The most distinctive residue of this site was an aspartate in a target loop, facing the antibody's heavy-chain loops with tyrosines and aliphatic side chains nearby. The target was a ferrous iron transporter FeoA-like domain-containing protein from an unclassified Helicobacter, and the binder was an antibody Fv. All structures and binding effects here were computational predictions, with no experimental measurements behind them.

Target sequence: MTLINAVHGKYYKIDKIDTKNQELINRFMSLGVYEGTVVTPAFETSLKQTYSVYIDGMQVALRRSEAKIIYIEEVVGEAVDNA

Starting design: VH: QVQLQESGAELVRPGASVKLSCKASGYTFTRGTMNWVKQRPGQGLEWIGNIFVGNENINYNQKFKDKATLTVDKSSNTAYIQLSSPTSEDSAVYYCTRTINLLFYWGQGTTLTVSA VL: DIQLTQSPALMSASPGEKVTMTCSASSSVPLFYWYQQKPRSSPKPWIYLTSFLESGVPARFSGSGSGTSYSLTISSMEAEDAATYYCQQANSPPFTFGGGTKLELK

Structure prediction before any mutation:
Amino acid sequence: MTLINAVHGKYYKIDKIDTKNQELINRFMSLGVYEGTVVTPAFETSLKQTYSVYIDGMQVALRRSEAKIIYIEEVVGEAVDNA
Amino acid sequence: QVQLQESGAELVRPGASVKLSCKASGYTFTRGTMNWVKQRPGQGLEWIGNIFVGNENINYNQKFKDKATLTVDKSSNTAYIQLSSPTSEDSAVYYCTRTINLLFYWGQGTTLTVSA
Amino acid sequence: DIQLTQSPALMSASPGEKVTMTCSASSSVPLFYWYQQKPRSSPKPWIYLTSFLESGVPARFSGSGSGTSYSLTISSMEAEDAATYYCQQANSPPFTFGGGTKLELK
Repeated sequence: MTLINAVHGKYYKIDKIDTKNQELINRFMSLGVYEGTVVTPAFETSLKQTYSVYIDGMQVALRRSEAKIIYIEEVVGEAVDNA
Repeated sequence: QVQLQESGAELVRPGASVKLSCKASGYTFTRGTMNWVKQRPGQGLEWIGNIFVGNENINYNQKFKDKATLTVDKSSNTAYIQLSSPTSEDSAVYYCTRTINLLFYWGQGTTLTVSA
Repeated sequence: DIQLTQSPALMSASPGEKVTMTCSASSSVPLFYWYQQKPRSSPKPWIYLTSFLESGVPARFSGSGSGTSYSLTISSMEAEDAATYYCQQANSPPFTFGGGTKLELK
């Protein structure tokens, strides 16, 4: 599943980012968005064009096109601690 | 293992600007955020603000926006808080705390005493 | 700013008693934490993301809640559990703390 499918109130680990575009990868890394990062949806937008998540005390807004390439796995308990 | 080593206790006179430090080790310094928390004697905890080390973006608690300045030095893996124009109300323990993967790690705290 | 209100401010429990303390938020705060603090010590992370115990926290502790209402429970009080407990939200800045619940051994 990708970040566009994330449910508010749940926690996710980024499994992979499906792109070879190095500029986009570098932009994601500058925002703390990379494999192994634990994220949670801040809220759903009514327009579903922007996806806001919390990453390490920072709220990050992503376009739908960006969220679609970020693959996630739901995490619980100790998995969050080790992510 | 994340380790946060804060600077030693400070005794300053009112108005004498002071800069407290928090040296990080055991992790990639540019990942996550560094937060600062104030605790006056016998009182609760107040979040001052944080800095995302990678891009140096800062969130301040509005209460502290004119009091505190948060910075980092990436070459020394050190975060700083500078307190302008200290008064007796600024006498407190100041903690640095690191957020990574939605978890918080705490330093030991630095006691600041502001005394005439 | 999201206000967190802890209740009670002060409580006592005898060894073996069940302890429950609460923290209420002025708006929904899914990123929710508990800390234990003893005198002359830094706050220690205790429960993260509502219900997950930090490493080394005894299994008699549990956290629960959702939305605006959260609780910390000790199933059977032990002397070492006497401390002040703080809640914190990290949902939106400023990442506010509750006023604390001081738990004393009776």

The prefixes H: and L: mark the antibody's heavy and light chains, each numbered sequentially rather than by an antibody scheme. Unprefixed residues, such as that aspartate, Asp56, belong to the target. Each step was made on, and compared with, the working design, the best up to that point.

## Step 1: L:Asn91

L:p.Asn91Ile left the design about as likely to bind, by the model, and was not kept. In CDR-L3, asparagine had packed against Tyr54 and hydrogen-bonded to it through its own backbone. Isoleucine retained only the packing, suggesting that the bond mattered little.

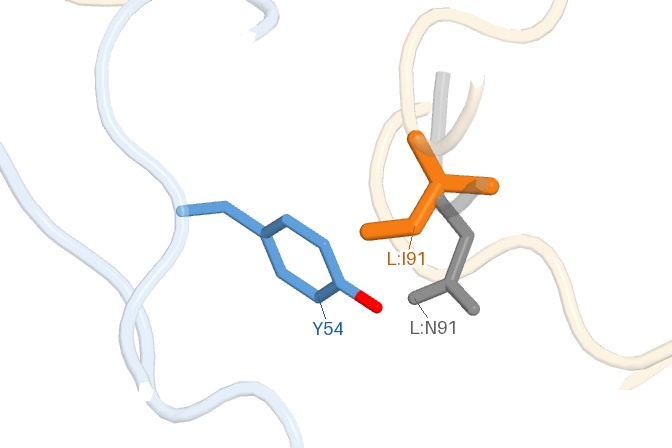
L:p.Asn91Ile beside Tyr54, with the old side chain gray, the new one orange and the target blue. The close-ups each come from a single predicted structure, whose polar contacts are dashed; the text follows the consensus of the predictions, so the two can differ.

## Step 2: H:Leu102

With H:p.Leu102Ser, the model rated binding less likely, and leucine stayed. This CDR-H3 residue had rested against Tyr11 and Val38 while its backbone bonded to Asp56. The serine variant could not be placed reliably, perhaps because a small polar side chain left that greasy surface uncovered.

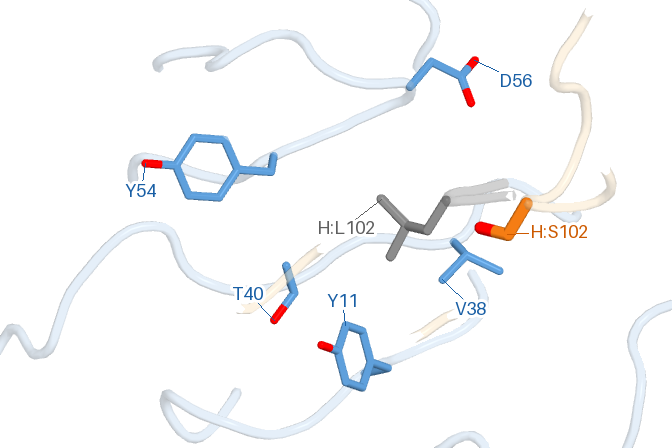
H:p.Leu102Ser with Tyr11, Val38, Thr40, Tyr54 and Asp56.

## Step 3: H:Gly54

H:p.Gly54Pro made binding more likely, by the model, and entered the working design. Glycine in CDR-H2 had made no lasting contact, whereas proline lay against Ser30 in a target helix and may also have stiffened the loop. Elsewhere, H:Thr99 reached Gly57, and a close approach between the like charges of L:Glu54 and Asp81 disappeared.

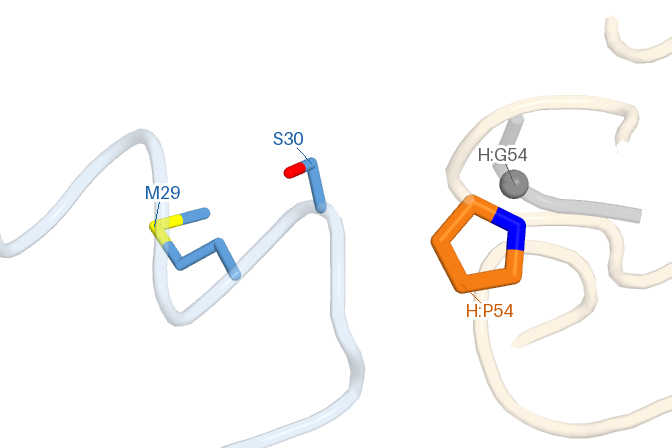
H:p.Gly54Pro near Met29 and Ser30.

## Step 4: H:Leu103

After H:p.Leu103Ser, the design was far less likely to bind, by the model, and the mutation was discarded. The CDR-H3 leucine had packed against Val80 and Asp81. Serine gave no dependable binding geometry, plausibly because it lacked the nonpolar bulk to cover Val80.

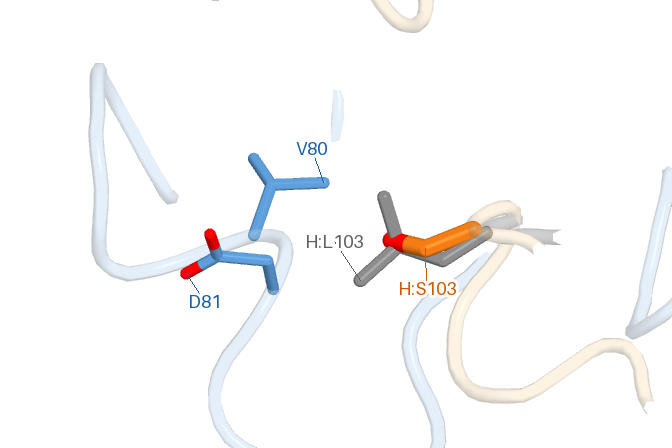
H:p.Leu103Ser with Val80 and Asp81.

## Step 5: H:Pro54, H:Asn101 and L:Tyr48

H:p.Pro54Gly + H:p.Asn101Tyr + L:p.Tyr48Phe made predicted binding far less likely, and none was kept. Proline had touched Ser30. Asparagine, in CDR-H3, had bonded to the Val38 backbone and, through its own backbone, to Asp56. The framework tyrosine had packed on Val80 and bonded to the Gly77 backbone, which phenylalanine's side chain cannot do. No reliable complex emerged, and no single mutation could be blamed.

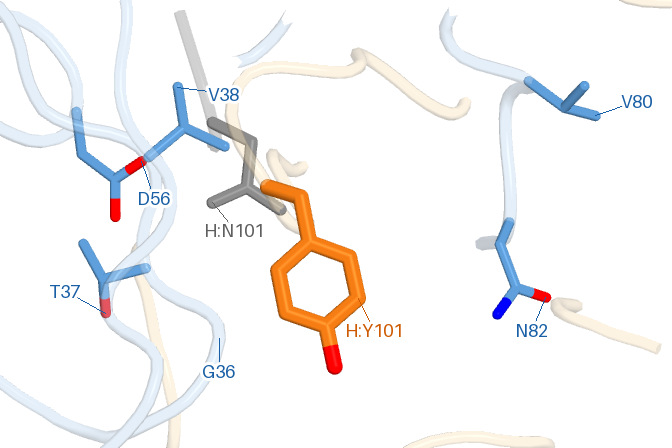
H:p.Asn101Tyr with Gly36, Thr37, Val38 and Asp56.

## Step 6: H:Leu102

H:p.Leu102Ile left the design far less likely to bind, by the model, and was dropped. Leucine had been nestled among Tyr11, Val38, Thr40 and Tyr54, but the isoleucine variant had no trustworthy placement. Since the two are equally large and similarly hydrophobic, branching next to the backbone was the probable problem.

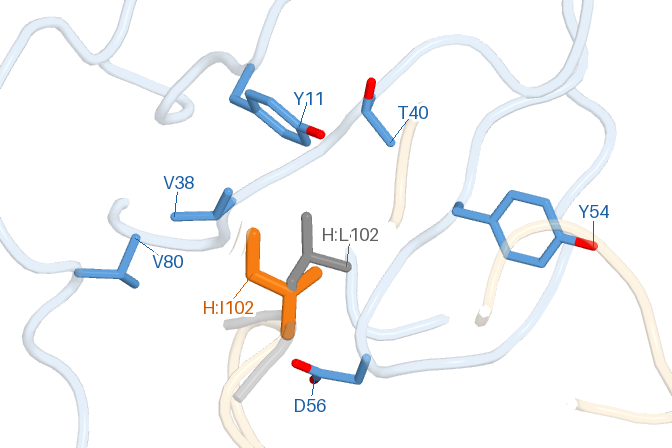
H:p.Leu102Ile among Tyr11, Val38, Thr40, Tyr54 and Asp56.

## Step 7: L:Pro30

The model found binding more likely with L:p.Pro30Val, which was carried forward. Proline in CDR-L1 had by then only grazed Tyr11. Valine packed against His8 and Tyr54 and made a backbone hydrogen bond to Tyr11, suggesting a better fit to this aromatic patch. H:Leu102 also reached Val39, although H:Pro54 and H:Asn55 lost contacts with Ser30.

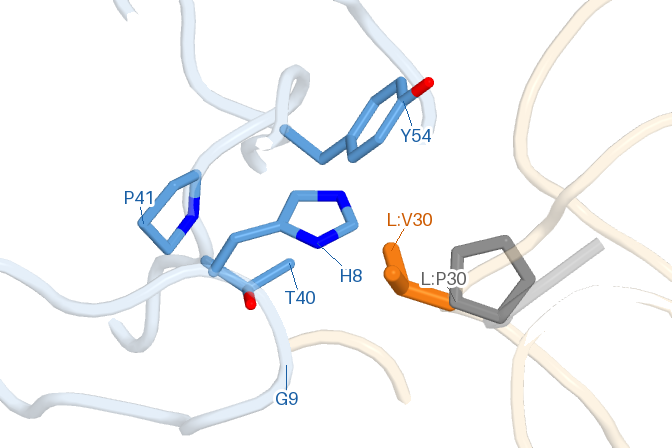
L:p.Pro30Val near His8, Thr40, Pro41 and Tyr54.

## Step 8: H:Ile100

H:p.Ile100Thr lowered the modelled likelihood of binding and was set aside. The CDR-H3 isoleucine had only brushed Asp56 and Ala83, and threonine still brushed Asp56. However, H:Leu103 lost its packing on Val80, so the larger nonpolar residue may have been supporting the loop.

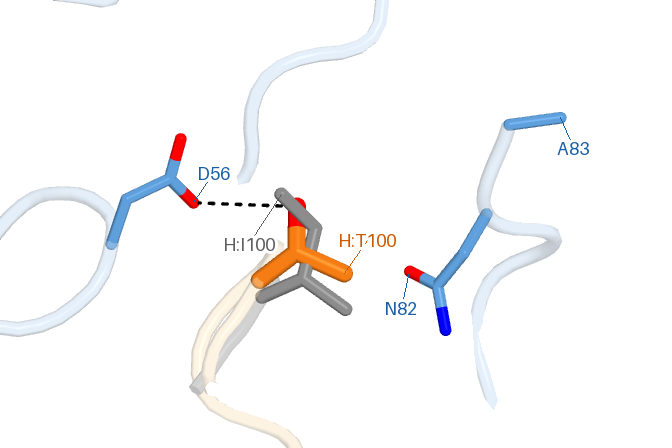
H:p.Ile100Thr near Asp56, Asn82 and Ala83.

## Step 9: H:Phe52

H:p.Phe52Tyr was about as likely to bind, by the model, so phenylalanine remained. Its CDR-H2 ring had packed against Leu31 and Met58. Tyrosine kept Met58 and exchanged the Leu31 contact for a hydrogen bond to the Gly32 backbone, apparently an even trade.

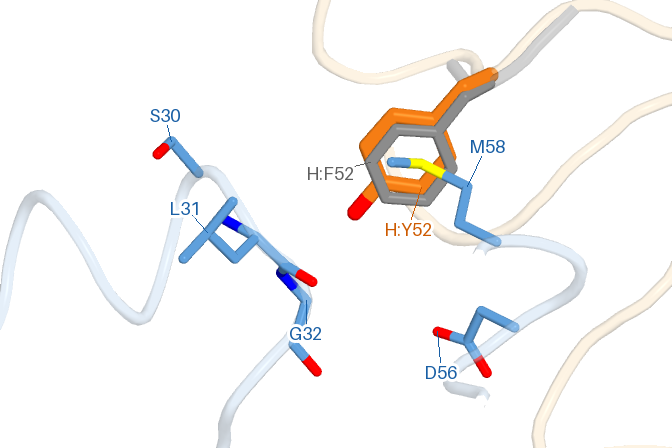
H:p.Phe52Tyr with Leu31, Gly32 and Met58.

## Step 10: H:Thr33

With H:p.Thr33Glu, the design became less likely to bind, by the model, and threonine stayed. Its hydroxyl in CDR-H1 had bonded to the Asp56 backbone, whereas glutamate hardly met that residue. H:Thr99 and the H:Leu102 backbone gained bonds to Asp56, but H:Leu102 lost packing on Val39, Thr40 and Tyr54. A long acidic side chain probably fitted poorly beside an aspartate.

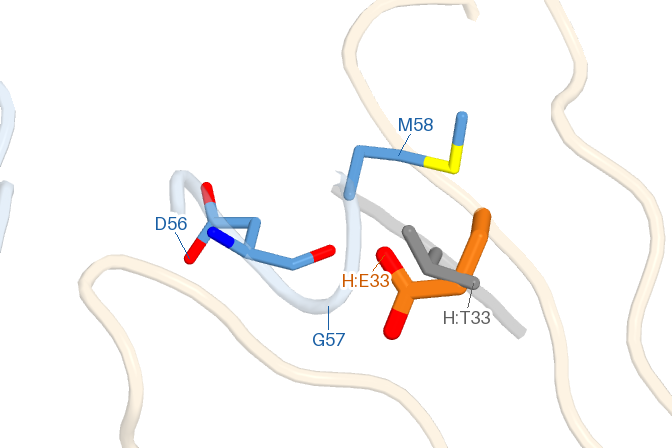
H:p.Thr33Glu beside Asp56, Gly57 and Met58.

## Step 11: H:Asn59

H:p.Asn59Val made no real difference to predicted binding and was not adopted. The CDR-H2 asparagine had merely skimmed Met58, and valine made no steady contact, as might be expected of a peripheral position. H:Leu102 lost its Tyr54 contact without evident cost.

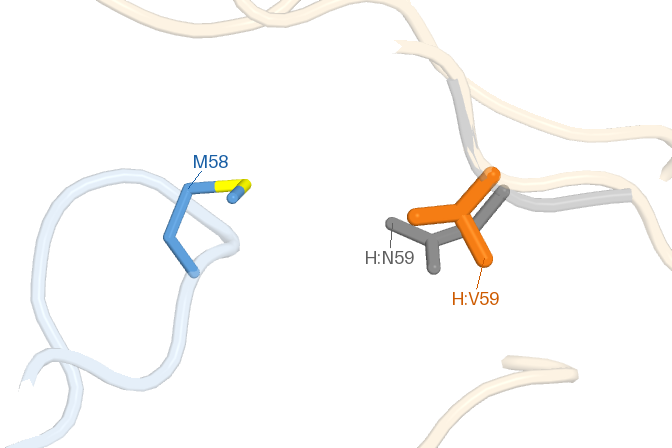
H:p.Asn59Val near Met58.

## Step 12: H:Thr33, H:Thr99 and L:Asn91

H:p.Thr33Ser + H:p.Thr99Leu + L:p.Asn91Asp made the design more likely to bind, by the model, and all three were kept. Serine preserved the bond to the Asp56 backbone. Leucine in CDR-H3 still packed on Asp56 but no longer on Gly57, and aspartate packed on Tyr54 without asparagine's hydrogen bond. H:Phe52 gained Ile55 and Asp56, H:Pro54 regained Ser30, and H:Leu102 lost Tyr54. This step alone could not apportion the credit.

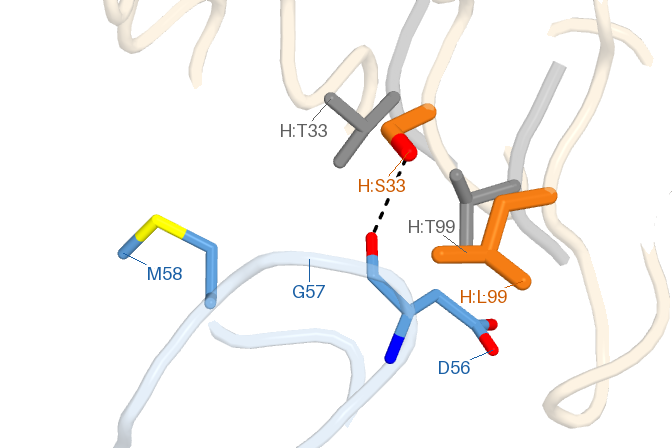
H:p.Thr33Ser + H:p.Thr99Leu around Asp56, Gly57 and Met58.

## Step 13: H:Thr28

Binding became more likely, by the model, with H:p.Thr28Pro, which joined the working design. Neither residue at this CDR-H1 position held a contact with the target, and H:Asn57 lost its packing on Met58. The contacts did not explain the gain, though proline may have steadied the loop.

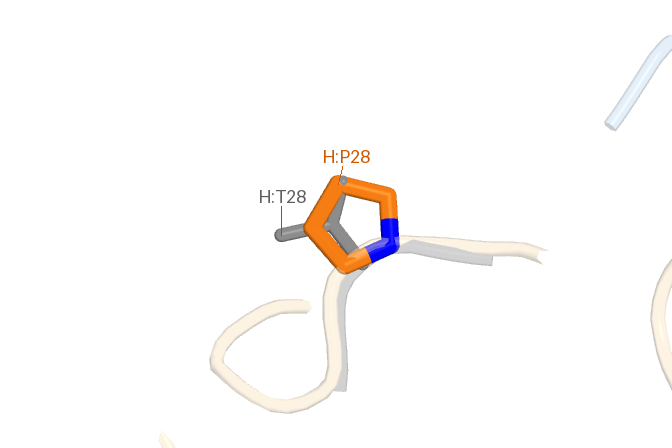
H:p.Thr28Pro, with no target residue close enough to draw.

## Step 14: H:Ser33

H:p.Ser33Thr made binding less likely, by the model, so serine was retained. Both hydroxyls bonded to the Asp56 backbone. With threonine, H:Asn57 regained Met58, but H:Phe52 lost Asp56 and H:Asn55 lost packing on Ser30, hinting that the extra methyl disturbed CDR-H2. This reversal isolated serine as useful in the working design.

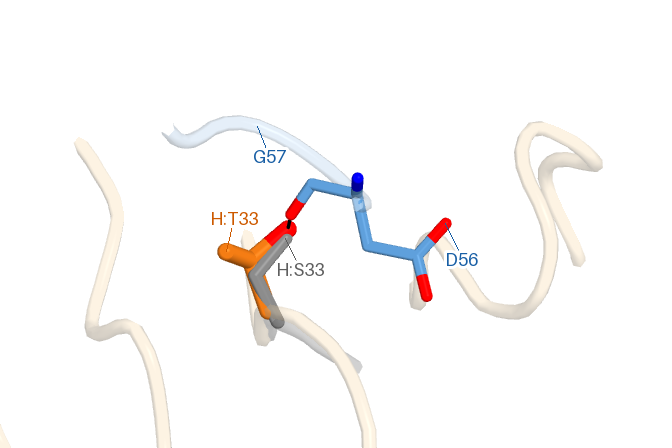
H:p.Ser33Thr beside Asp56 and Gly57.

## Step 15: H:Leu103

The model judged H:p.Leu103Thr far less likely to bind, and it was discarded. Leucine had covered Val80, while threonine held no contact and the antibody shifted on the target. H:Phe52 left Leu31 and Gly32, and H:Ser33 bonded to Asp56 through its backbone instead of its hydroxyl. New contacts with Glu35 and Met58 did not compensate. As with serine, a small polar residue seemed unable to anchor this position.

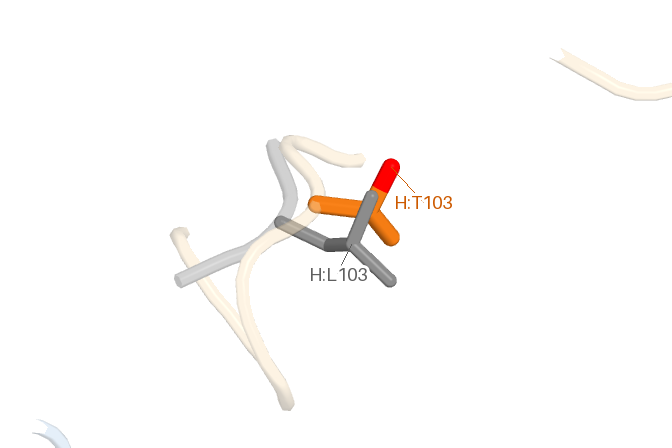
H:p.Leu103Thr, with the old binder laid onto the new pose and no target residue near enough to draw.

## Step 16: H:Leu102

H:p.Leu102Phe sharply reduced the predicted likelihood of binding and was dropped. Phenylalanine kept leucine's packing on Val38, Val39 and Thr40 and its backbone bond to Asp56, and added Tyr11 and Tyr54. H:Arg31 and H:Asn101 gained bonds to the Glu35 and Gly36 backbones, respectively. Yet L:Val30 lost His8 and Tyr11, and H:Phe52 lost Asp56, so the ring may have won its contacts by displacing others.

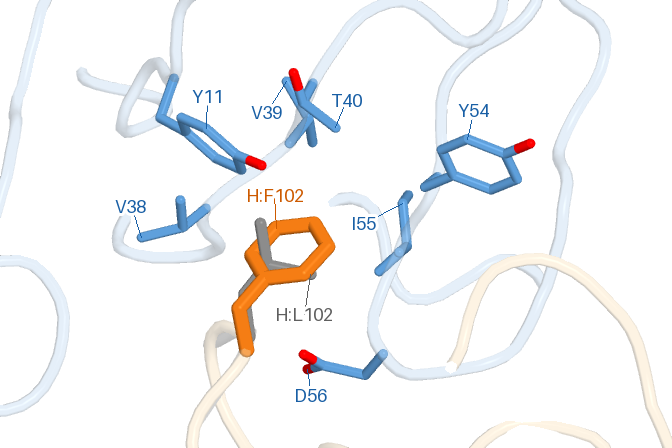
H:p.Leu102Phe among Tyr11, Val38, Val39, Thr40, Tyr54 and Asp56.

## Step 17: H:Leu102, L:Tyr48 and L:Leu49

With H:p.Leu102Asn + L:p.Tyr48Arg + L:p.Leu49Ile, binding was far less likely, by the model, and the set was abandoned. The original residues had packed, respectively, on Val38 through Thr40, on Val80 and, from CDR-L2, on Tyr11. The variant could not be positioned with confidence. Losing H:Leu102 was a plausible cause given earlier steps, but the effects could not be separated.

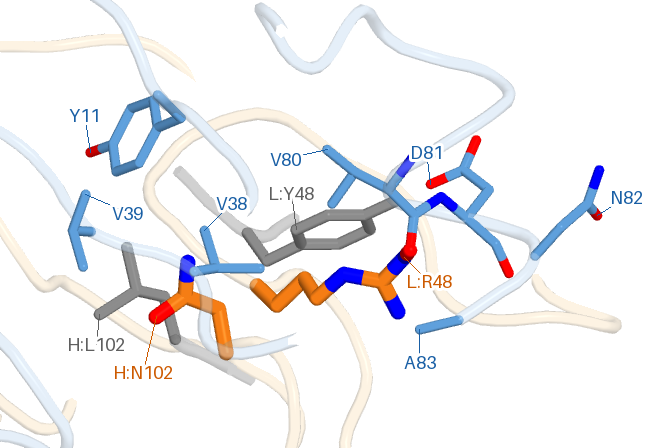
H:p.Leu102Asn + L:p.Tyr48Arg near Tyr11, Val38, Val39 and Val80.

## Step 18: H:Ile100

H:p.Ile100Leu left the modelled chance of binding essentially unchanged, and isoleucine stayed. Both only grazed Asp56, and H:Phe52 lost its Gly32 contact. Set against the threonine result, this suggested that nonpolar bulk mattered here more than exact shape.

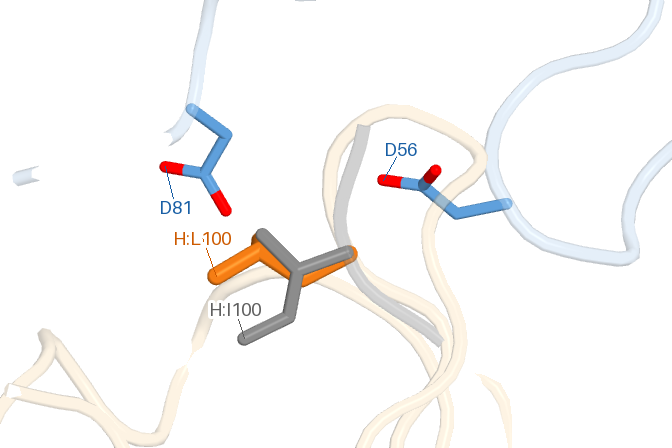
H:p.Ile100Leu near Asp56 and Asp81.

## The final design

The best design came from step 13 and carried H:p.Thr28Pro + H:p.Thr33Ser + H:p.Gly54Pro + H:p.Thr99Leu + L:p.Pro30Val + L:p.Asn91Asp. By the model, it was far more likely to bind than the starting design, and its interface was confidently predicted.

Final sequence: VH: QVQLQESGAELVRPGASVKLSCKASGYPFTRGSMNWVKQRPGQGLEWIGNIFVPNENINYNQKFKDKATLTVDKSSNTAYIQLSSPTSEDSAVYYCTRLINLLFYWGQGTTLTVSA VL: DIQLTQSPALMSASPGEKVTMTCSASSSVVLFYWYQQKPRSSPKPWIYLTSFLESGVPARFSGSGSGTSYSLTISSMEAEDAATYYCQQADSPPFTFGGGTKLELK

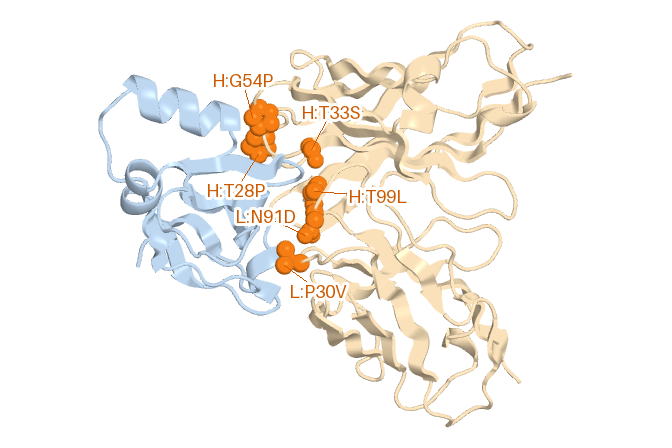
The final complex, with the target pale blue, the binder pale orange and side chains that differ from the start as orange spheres.

## What the target wanted

The predictions favored a hydrogen-bonded center flanked by closely fitted hydrophobic side chains. Asp56 accepted bonds from the H:Asn101 and H:Leu102 backbones, while the H:Asn101 side chain bonded to the Val38 backbone. At H:33, the Asp56 backbone was best served by a small hydroxyl residue, serine.

Leucine was the preferred residue at H:102, against the Val38 to Thr40 strand, and at H:103, against Val80. Valine suited L:30 beside His8, Tyr11 and Tyr54, either phenylalanine or tyrosine suited H:52 beside Met58, and H:100 favored a large aliphatic residue. Prolines helped at H:28 and H:54, possibly by restraining their loops, while H:59 and L:91 tolerated the single changes tried.

The predictions argued against small polar residues at H:100, H:102 and H:103, against glutamate at H:33, and against isoleucine or phenylalanine at H:102, where even added contacts did not make up for replacing leucine.